Q: Which surface of the target, a BP74 N-terminal domain-containing protein, does this nanobody cover?

Target: MATPTRFAFTQPSSPGTEFIIELTDENTIAHARRILSGEEKNEIHVHGRIIKRTQPYNPRFSFHLDPATIRFFEIAIEVCDANMVYVEDHLDEAGGAFLPGGHWCPWDSKLTREVT

Starting nanobody: QVQLVETGGGLVQPGGSLRLSCTASGFPFISFSMTWYRQAPGKQRELVAVISGGGDIINYTDSVRGRFTISRDNTKNMVYLQMNSLKPEDTAVYYCNVGAFSSWGQGTQVTVSS

Here is the predicted structure of the unmutated complex.
């Protein structure tokens, strides 16, 4: 298990807002770094399962992504794309018809930086 | 309530073209990706094309790349699928879907045969 490492992503549909994720798997951390360096150009969008509780590293939101579930994707066939502000505003609805299973895969997500 | 209405299907000869339309309501359209799926008889529903809310991310399944074009009009809450060089294997019911919700419309039938 790697040292927990944090990354920020943004969405063009929510300009000026960063969402912070924490990664604990060595392979996933390396994948995130390849996205930031430009070596990975295909599997670049964030997917994870919502936990409806604030984490200190992601203080702008009432939820975070379960670090154990975070992966990167190119194309998702599941019902999971939503804007981060919409998720925050409708968080109680997540896990029903909206974001079934609590899975969230913002298609326009772009990693921007590793958090130091 | 999310509503999705697909139109524009029909019978067409191989090599022909069709343009599918989807009217979406009940959600803030620009905030969500829109996807076209298709389902042939006896097969699982498969992804065809996807477009992000802003229109800047577009992708296609390999079997339609170069032949189909997805687009959206955020002022009319419409998504489109332009289908060119149609083949018999494109025969299916086509559905549009919004990426965050598990709601489906009736779909529109596309039949490609001589």
């Amino acid at each position: 298990m790697a040292t927990p490492t944090r990354f920020a992503f943004t969405q063009p549909s929510s300009p000026g807002t960063e969402f912070i994720i924490e990664l604990t798997d060595e392979n996933t951390i390396a994948h995130a770094r390849r996205i930031l360096s430009g070596e990975e150009k295909n599997e670049i969008h964030v997917h994870g399962r919502i936990i409806k509780r604030t984490q200190p590293y992601n203080p702008r939101f009432s939820f975070h992504l379960d670090p154990a579930t975070i992966r990167f994707f190119e194309i998702a066939i599941e019902v999971c794309d939503a804007n981060m502000v919409y998720v925050e505003d409708h968080l109680d609805e997540a896990g029903g018809a909206f974001l079934p299973g609590g899975h969230w895969c913002p298609w326009d997500s772009k990693l921007t930086r590793e958090v130091t | 309530q999310v509503q999705l209405v697909e139109t524009g299907g029909g019978l067409v000869q191989p090599g022909g073209s069709l343009r599918l339309s989807c009217t979406a309501s009940g959600f803030p359209f620009i905030s969500f990706s829109m996807t076209w799926y298709r389902q042939a008889p006896g097969k699982q529903r498969e992804l065809v094309a996807v477009i992000s809310g802003g229109g800047d991310i577009i992708n296609y399944t390999d079997s339609v790349r170069g032949r189909f074009t997805i687009s959206r009009d955020n002022t009319k809450n419409m998504v489109y699928l332009q289908m060119n060089s149609l083949k018999p294997e494109d025969t299916a019911v086509y559905y549009c879907n919004v990426g965050a919700f598990s709601s489906w419309g009736q779909g529109t039938q596309v039949t490609v045969s001589s």

A: Mostly loops. The target's stretch from Ile75 to Ala82 offers hydrophobic side chains and hydrogen bonds, and its Tyr86, Phe98 and Trp107 supply aromatic surfaces. Numbering is sequential along each chain, not an antibody scheme. The structures and binding effects described here are computed predictions, not experimental measurements.

Q: What happens with G54S and I57L, both in the binder's CDR2?

A: Gly54 has no steady partner, while Ile57 rests against the target's Trp107 and Asp108. The calculation favors the pair, which gives the new working design. Leu57 keeps both contacts and adds target His45, and Ser54 grazes target Pro12, though binder Leu47 leaves target Ile77. Leucine's different branching may suit this patch, but neither swap can be credited alone.

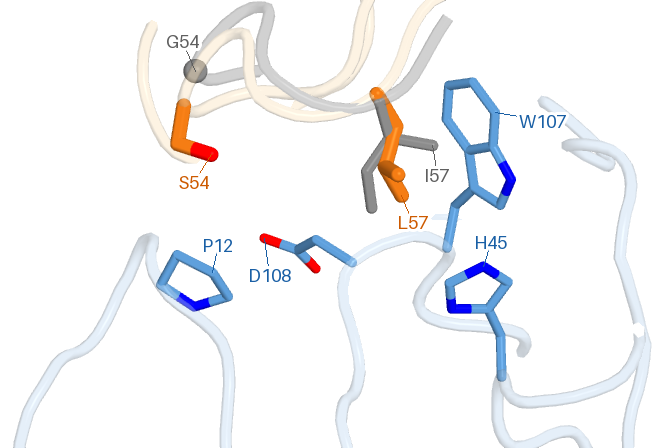
G54S and I57L near target Pro12, His45, Trp107 and Asp108, with old side chains gray, new ones orange and target residues blue. Dashes in these pictures mark polar contacts in a single prediction; the text follows the consensus of the predictions, so the two can differ.

Q: How about F32L in CDR1 with S52V in CDR2?

A: Phe32 lies against the target's Ala82 and Tyr86, and Ser52 against its Trp107. This design is strongly disfavored, and no reliable binding arrangement emerges. Losing an aromatic ring, crowding the tryptophan with a branched side chain, or both could be responsible.

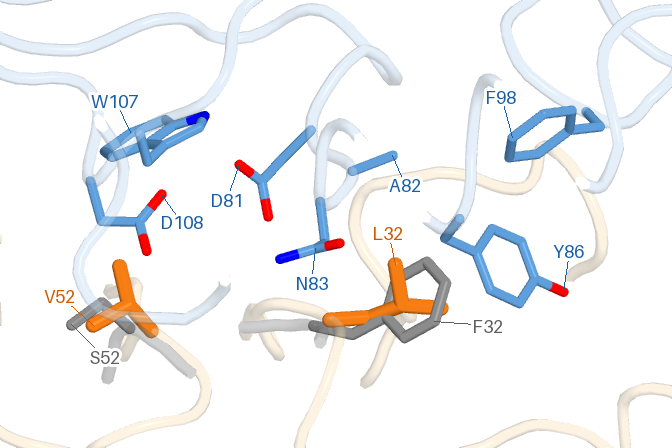
F32L and S52V with target Asp81, Ala82, Asn83, Tyr86, Phe98, Trp107 and Asp108.

Q: And L57F by itself?

A: Leu57 touches the target's His45, Trp107 and Asp108. With phenylalanine, the nanobody is predicted to bind more weakly, so leucine stays. The ring retains only His45. Giving up the other partners may outweigh gains elsewhere, including hydrogen bonds from binder Ser33 and Ala100 to target Asp81.

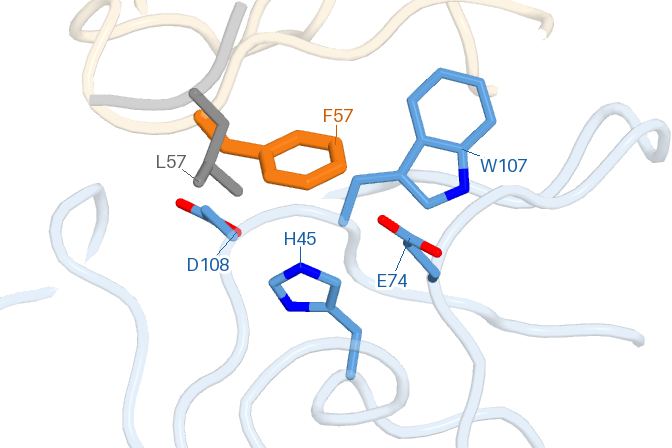
L57F beside target His45, Glu74, Trp107 and Asp108.

Q: What about S52T with S54G, which restores the original glycine?

A: Ser52 meets target Trp107, and Ser54 just reaches target Pro12. The calculation disfavors the combination, and both serines remain. Thr52 still meets the tryptophan and binder Ser33 gains contact with target Asp81, but Gly54 has no lasting partner. The cost could lie in threonine's extra methyl group or in a more flexible loop.

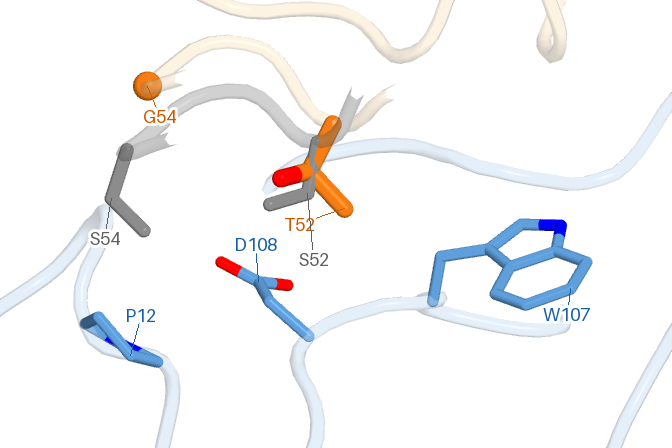
S52T and S54G near target Pro12, Trp107 and Asp108.

Q: Also in CDR2, how do V50F and N59I fare?

A: Val50 sits against the target's Ala76 and Trp107, while Asn59 brushes its Ile75 and Trp107. Predicted binding is weaker, and neither swap is kept. Ile59 settles more fully against its partners, but Phe50 loses Ala76, and binder Phe32 loses target Ala82. The added bulk may disturb the fit beyond CDR2.

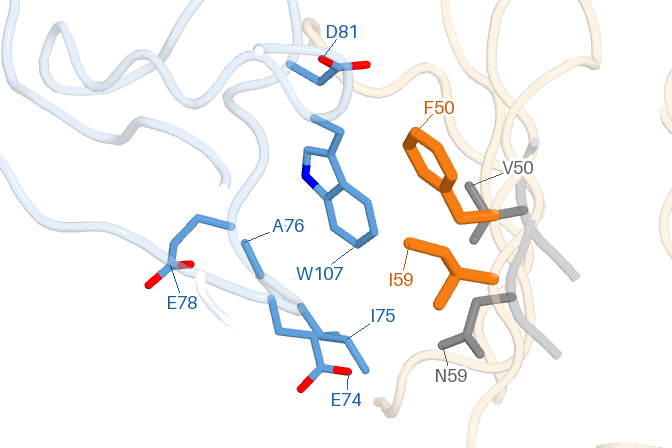
V50F and N59I among target Glu74, Ile75, Ala76, Glu78, Asp81 and Trp107.

Q: What does F101L do in CDR3?

A: Phe101 leans on the target's Tyr86. The leucine version is predicted to bind more tightly and becomes the working design. Leu101 touches the same tyrosine, so the contacts do not explain the gain. Perhaps a smaller, more adaptable hydrophobic side chain fits more easily.

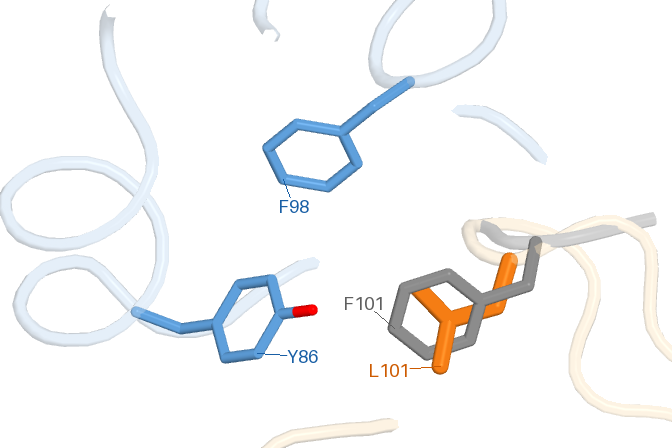
F101L beside target Tyr86 and Phe98.

Q: On that background, what comes of S52R with L57F?

A: Both old residues contact target Trp107, and Leu57 also contacts target Asp108. The calculation strongly disfavors this design and cannot place it on the target with confidence. Arginine is long and charged, and may not fit where serine does, although this pair cannot separate the two effects.

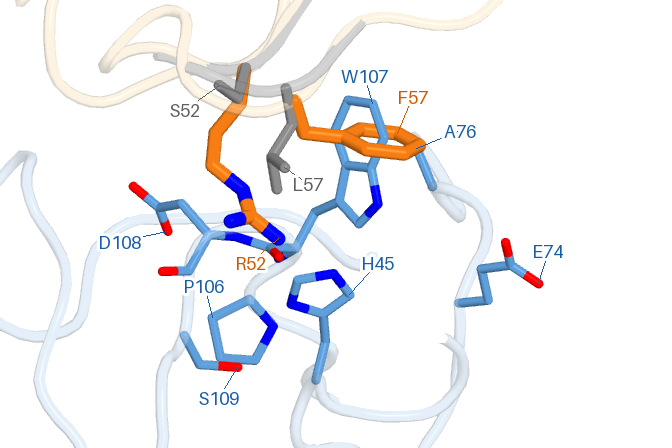
S52R and L57F laid onto the earlier design's pose, with target His45, Glu74, Ala76, Pro106, Trp107, Asp108 and Ser109.

Q: How does P28W in CDR1 compare?

A: Pro28 rests on the target's Tyr86. Tryptophan is disfavored, so proline stays. Trp28 keeps that contact and adds target Val85, which leaves the result unexplained by contacts alone. Proline restricts the backbone and may help hold the loop in shape.

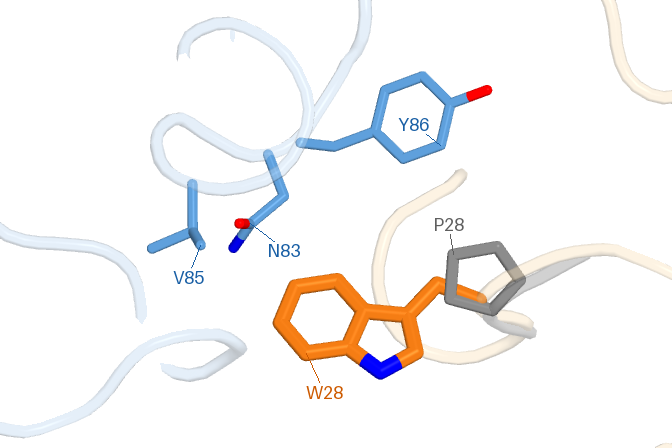
P28W near target Asn83, Val85 and Tyr86.

Q: What if S52R is the only swap?

A: Ser52 again starts against target Trp107. Much weaker binding is predicted, with no dependable pose. Arginine alone is therefore enough to cause a large predicted loss, probably because the space beside the tryptophan suits a small, uncharged residue.

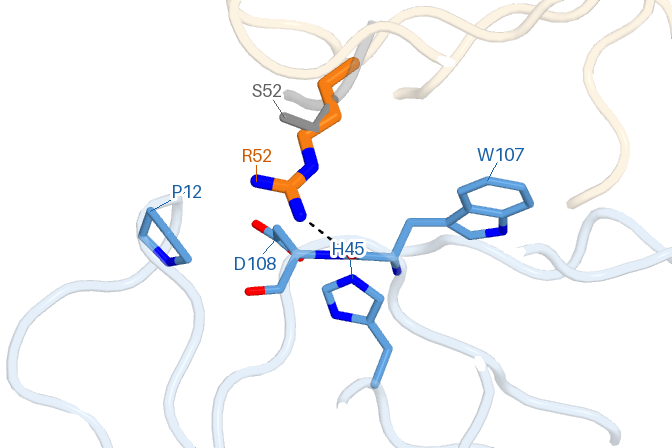
S52R with target Pro12, His45, Trp107 and Asp108.

Q: And L57M together with L101A?

A: Leu57 covers the target's Trp107 and Asp108, and Leu101 its Tyr86. This pair is heavily disfavored, so both leucines stay. The modelled complex is too uncertain to assign new contacts. A more flexible methionine and a much shorter alanine could loosen two separate patches at once.

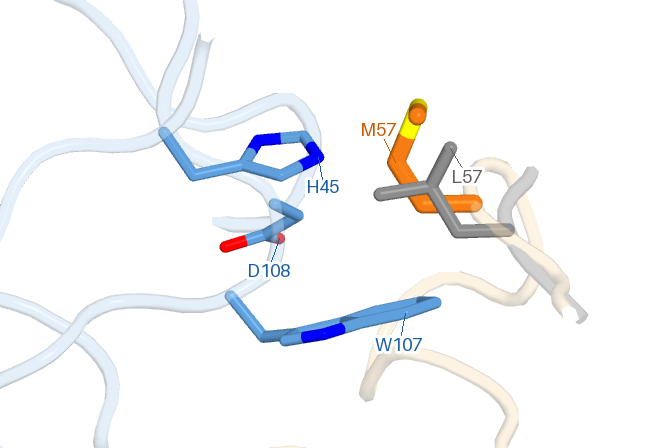
L57M beside target His45, Trp107 and Asp108.

Q: What about S31V in CDR1 with L57P?

A: Ser31 lies against target Asn83, and their backbones share a hydrogen bond. Leu57 meets target Trp107 and Asp108. The design is predicted to bind far more weakly and finds no convincing placement. Proline removes a backbone hydrogen-bond donor and might distort CDR2, while valine might crowd Asn83.

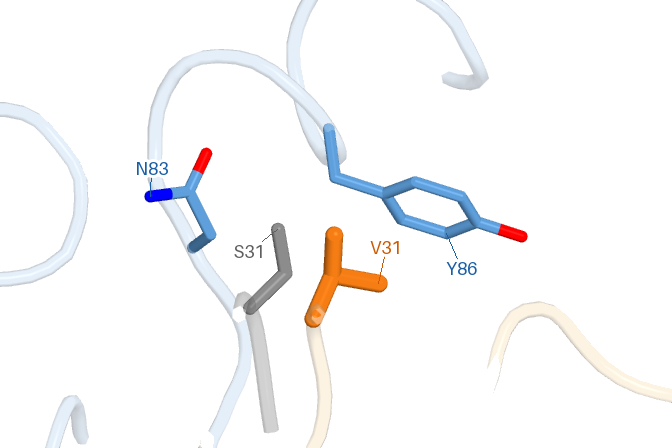
S31V near target Asn83 and Tyr86.

Q: How does S31Y do alongside L101A?

A: Ser31 pairs with target Asn83, and Leu101 touches target Tyr86. The calculation strongly disfavors the change. Tyr31 keeps the backbone bond and reaches Tyr86, but Ala101 leaves that ring and only skims the target's Val79 and Ala97. Among other rearrangements, binder Ala100 loses its backbone bond to target Glu78. Reduced CDR3 packing is a plausible cause, though tyrosine's bulk may contribute.

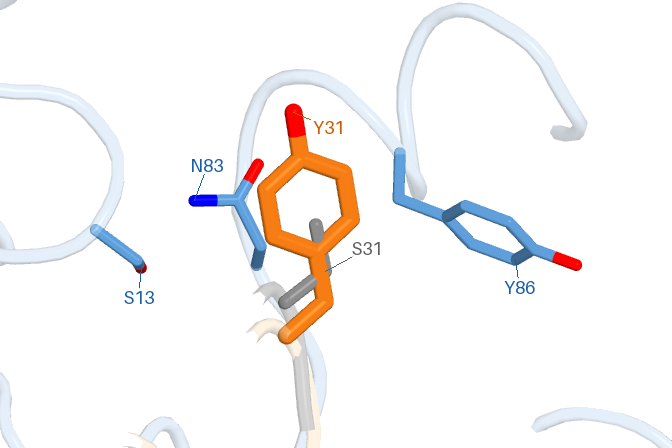
S31Y with target Ser13, Asn83 and Tyr86.

Q: What follows from G99Y in CDR3?

A: Gly99 makes only glancing contact with the target's Glu78 and Val79. Predicted binding weakens, and glycine is retained. Tyr99 lies against both residues and target Ile77, but binder Ala100 loses its backbone bond to Glu78, and binder Val50 moves from target Ala76 to Ile77. The ring seems to gain contact at the expense of the existing fit.

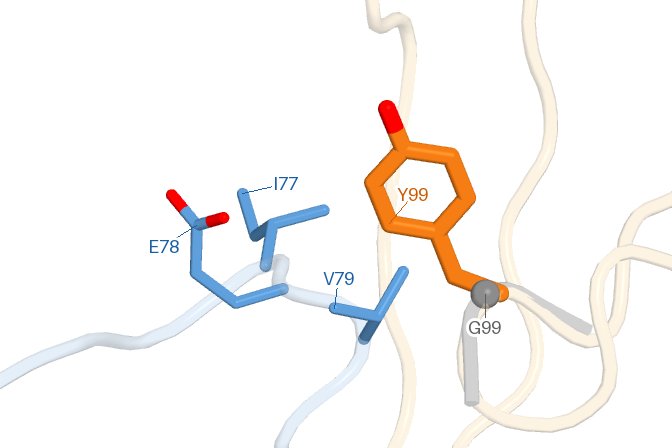
G99Y beside target Ile77, Glu78 and Val79.

Q: And G99H with L101F, which brings back the phenylalanine?

A: Gly99 grazes target Glu78 and Val79, while Leu101 rests on target Tyr86. This design is strongly disfavored. His99 hydrogen-bonds to the target backbone at Glu78, Cys80 and Asp81, and Phe101 meets target Tyr86 and Phe98. However, the nanobody shifts, separating its Ser31 from target Asn83 and its Val50 from target Ala76. The new bonds apparently do not repay that displacement.

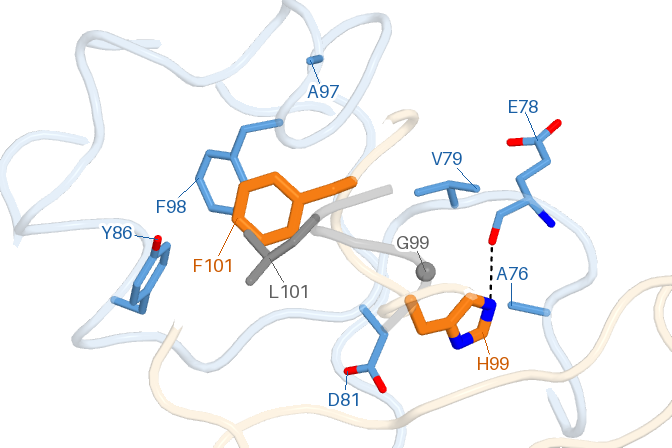
G99H and L101F among target Ala76, Glu78, Val79, Asp81, Tyr86, Ala97 and Phe98.

Q: What does L57F alone do now that the binder carries Leu101?

A: Here Leu57 contacts the target's Trp107 and Asp108. Predicted binding is essentially unchanged, and the working design keeps leucine. This time the ring holds both partners and adds target His45, which may be why it avoids the earlier penalty. The same swap can evidently settle differently on a different background.

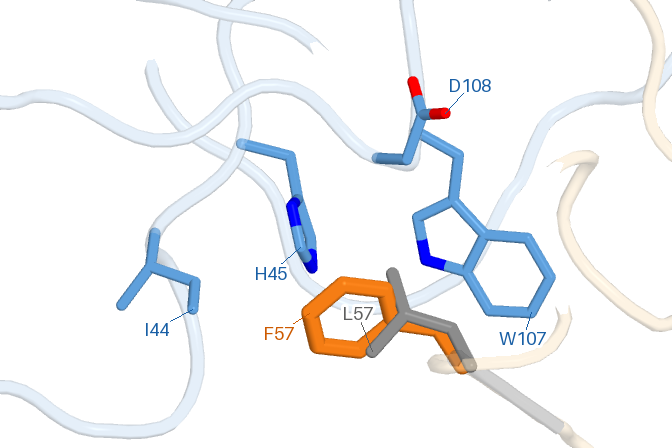
L57F with target Ile44, His45, Trp107 and Asp108.

Q: Suppose S31T accompanies L57F?

A: Ser31 has its backbone bond to target Asn83, and Leu57 its contacts with target Trp107 and Asp108. Far weaker binding is predicted, without a trustworthy pose. Since L57F alone is neutral on this background, suspicion falls on threonine or the combination. Like valine, threonine branches close to the backbone, which may be awkward here.

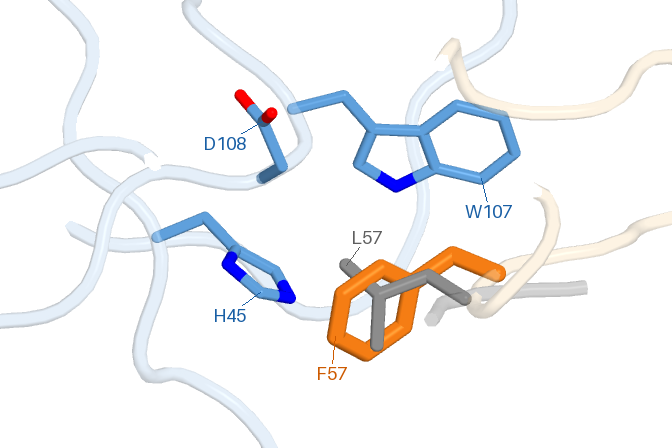
L57F near target His45, Trp107 and Asp108.

Q: What about P28N and S31K, both in CDR1?

A: Pro28 touches target Tyr86, and Ser31 target Asn83. The calculation disfavors this design by a wide margin and leaves its position unresolved, so neither swap is kept. Losing proline's rigidity, adding a long charged lysine, or both may unsettle the loop.

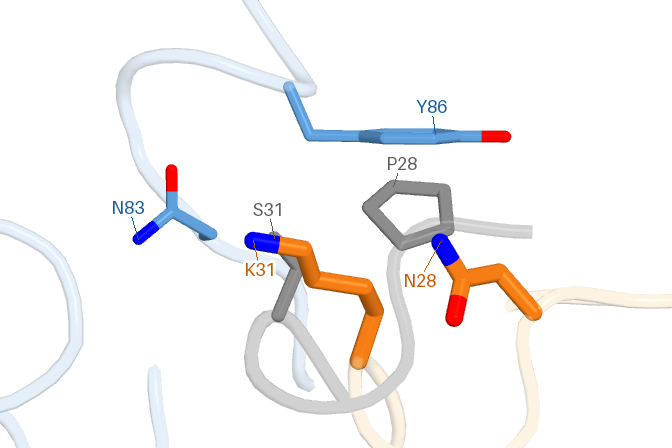
P28N and S31K beside target Asn83 and Tyr86.

Q: In the same loop, how do F29I and S31A fare?

A: Phe29 has no persistent target contact, while Ser31 touches and hydrogen-bonds to target Asn83. The pair is predicted to bind more tightly and enters the working design. Ile29 also lacks a steady partner, and Ala31 keeps the backbone bond while packing against target Tyr86. Binder Phe32 gains target Phe98, binder Ser33 gains packing against target Asp81, and binder Ala100 forms a backbone bond with target Leu99, although binder Leu101 leaves Tyr86. The loops may seat better overall, but the credit cannot be divided between the swaps.

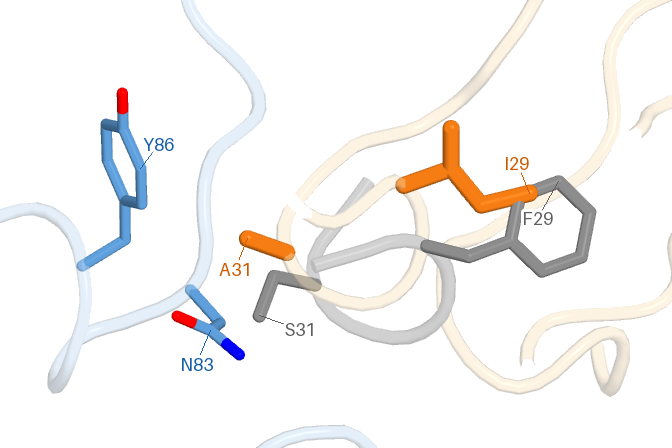
F29I and S31A near target Asn83 and Tyr86.

Q: Which design is best overall?

A: The one carrying F29I, S31A, G54S, I57L and F101L. The calculation strongly favors it over the start, and its interface is predicted with confidence.

Final nanobody: QVQLVETGGGLVQPGGSLRLSCTASGFPIIAFSMTWYRQAPGKQRELVAVISGSGDLINYTDSVRGRFTISRDNTKNMVYLQMNSLKPEDTAVYYCNVGALSSWGQGTQVTVSS

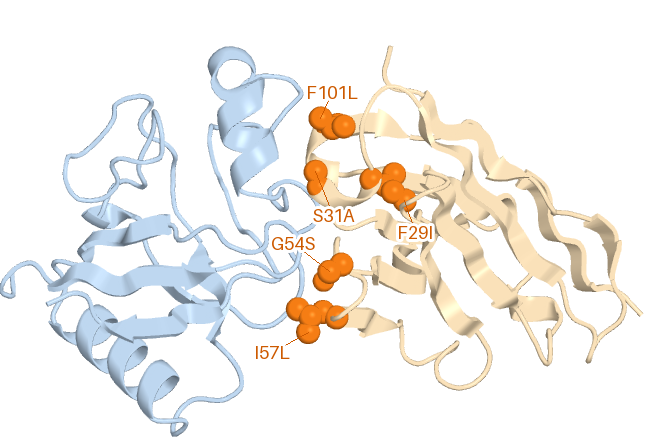
The whole final complex, with the target pale blue, the binder pale orange and side chains that differ from the start as orange spheres.

Q: What does this target want from a binder?

A: The predictions favor close, mostly hydrophobic packing around its aromatic residues. The binder's Pro28, Ala31 and Phe32 gather around target Tyr86, while its Phe32 and Leu101 cover target Phe98. The binder's Val50, Ser52 and Leu57 meet target Trp107, and its Ser54 reaches target Pro12 and Ser13. Leucine is favored over phenylalanine at binder position 101 and does at least as well at 57.

Hydrogen bonds complete the modelled interface. Binder Ser33 bonds to target Asp81, and the target's backbone is engaged at Asn83 by binder Ala31, at Glu78 and Leu99 by binder Ala100, and at Ala97 by binder Ser102.

The predictions also favor keeping binder positions 31, 52 and 99 small. The clearest things to avoid are arginine at 52, tyrosine at 99 and tryptophan at 28, each disfavored alone. Branched or long residues at 31 and alanine at 101 look unfavorable too, though that evidence comes from paired swaps. On this surface, extra contacts from a bigger side chain do not by themselves mean tighter predicted binding.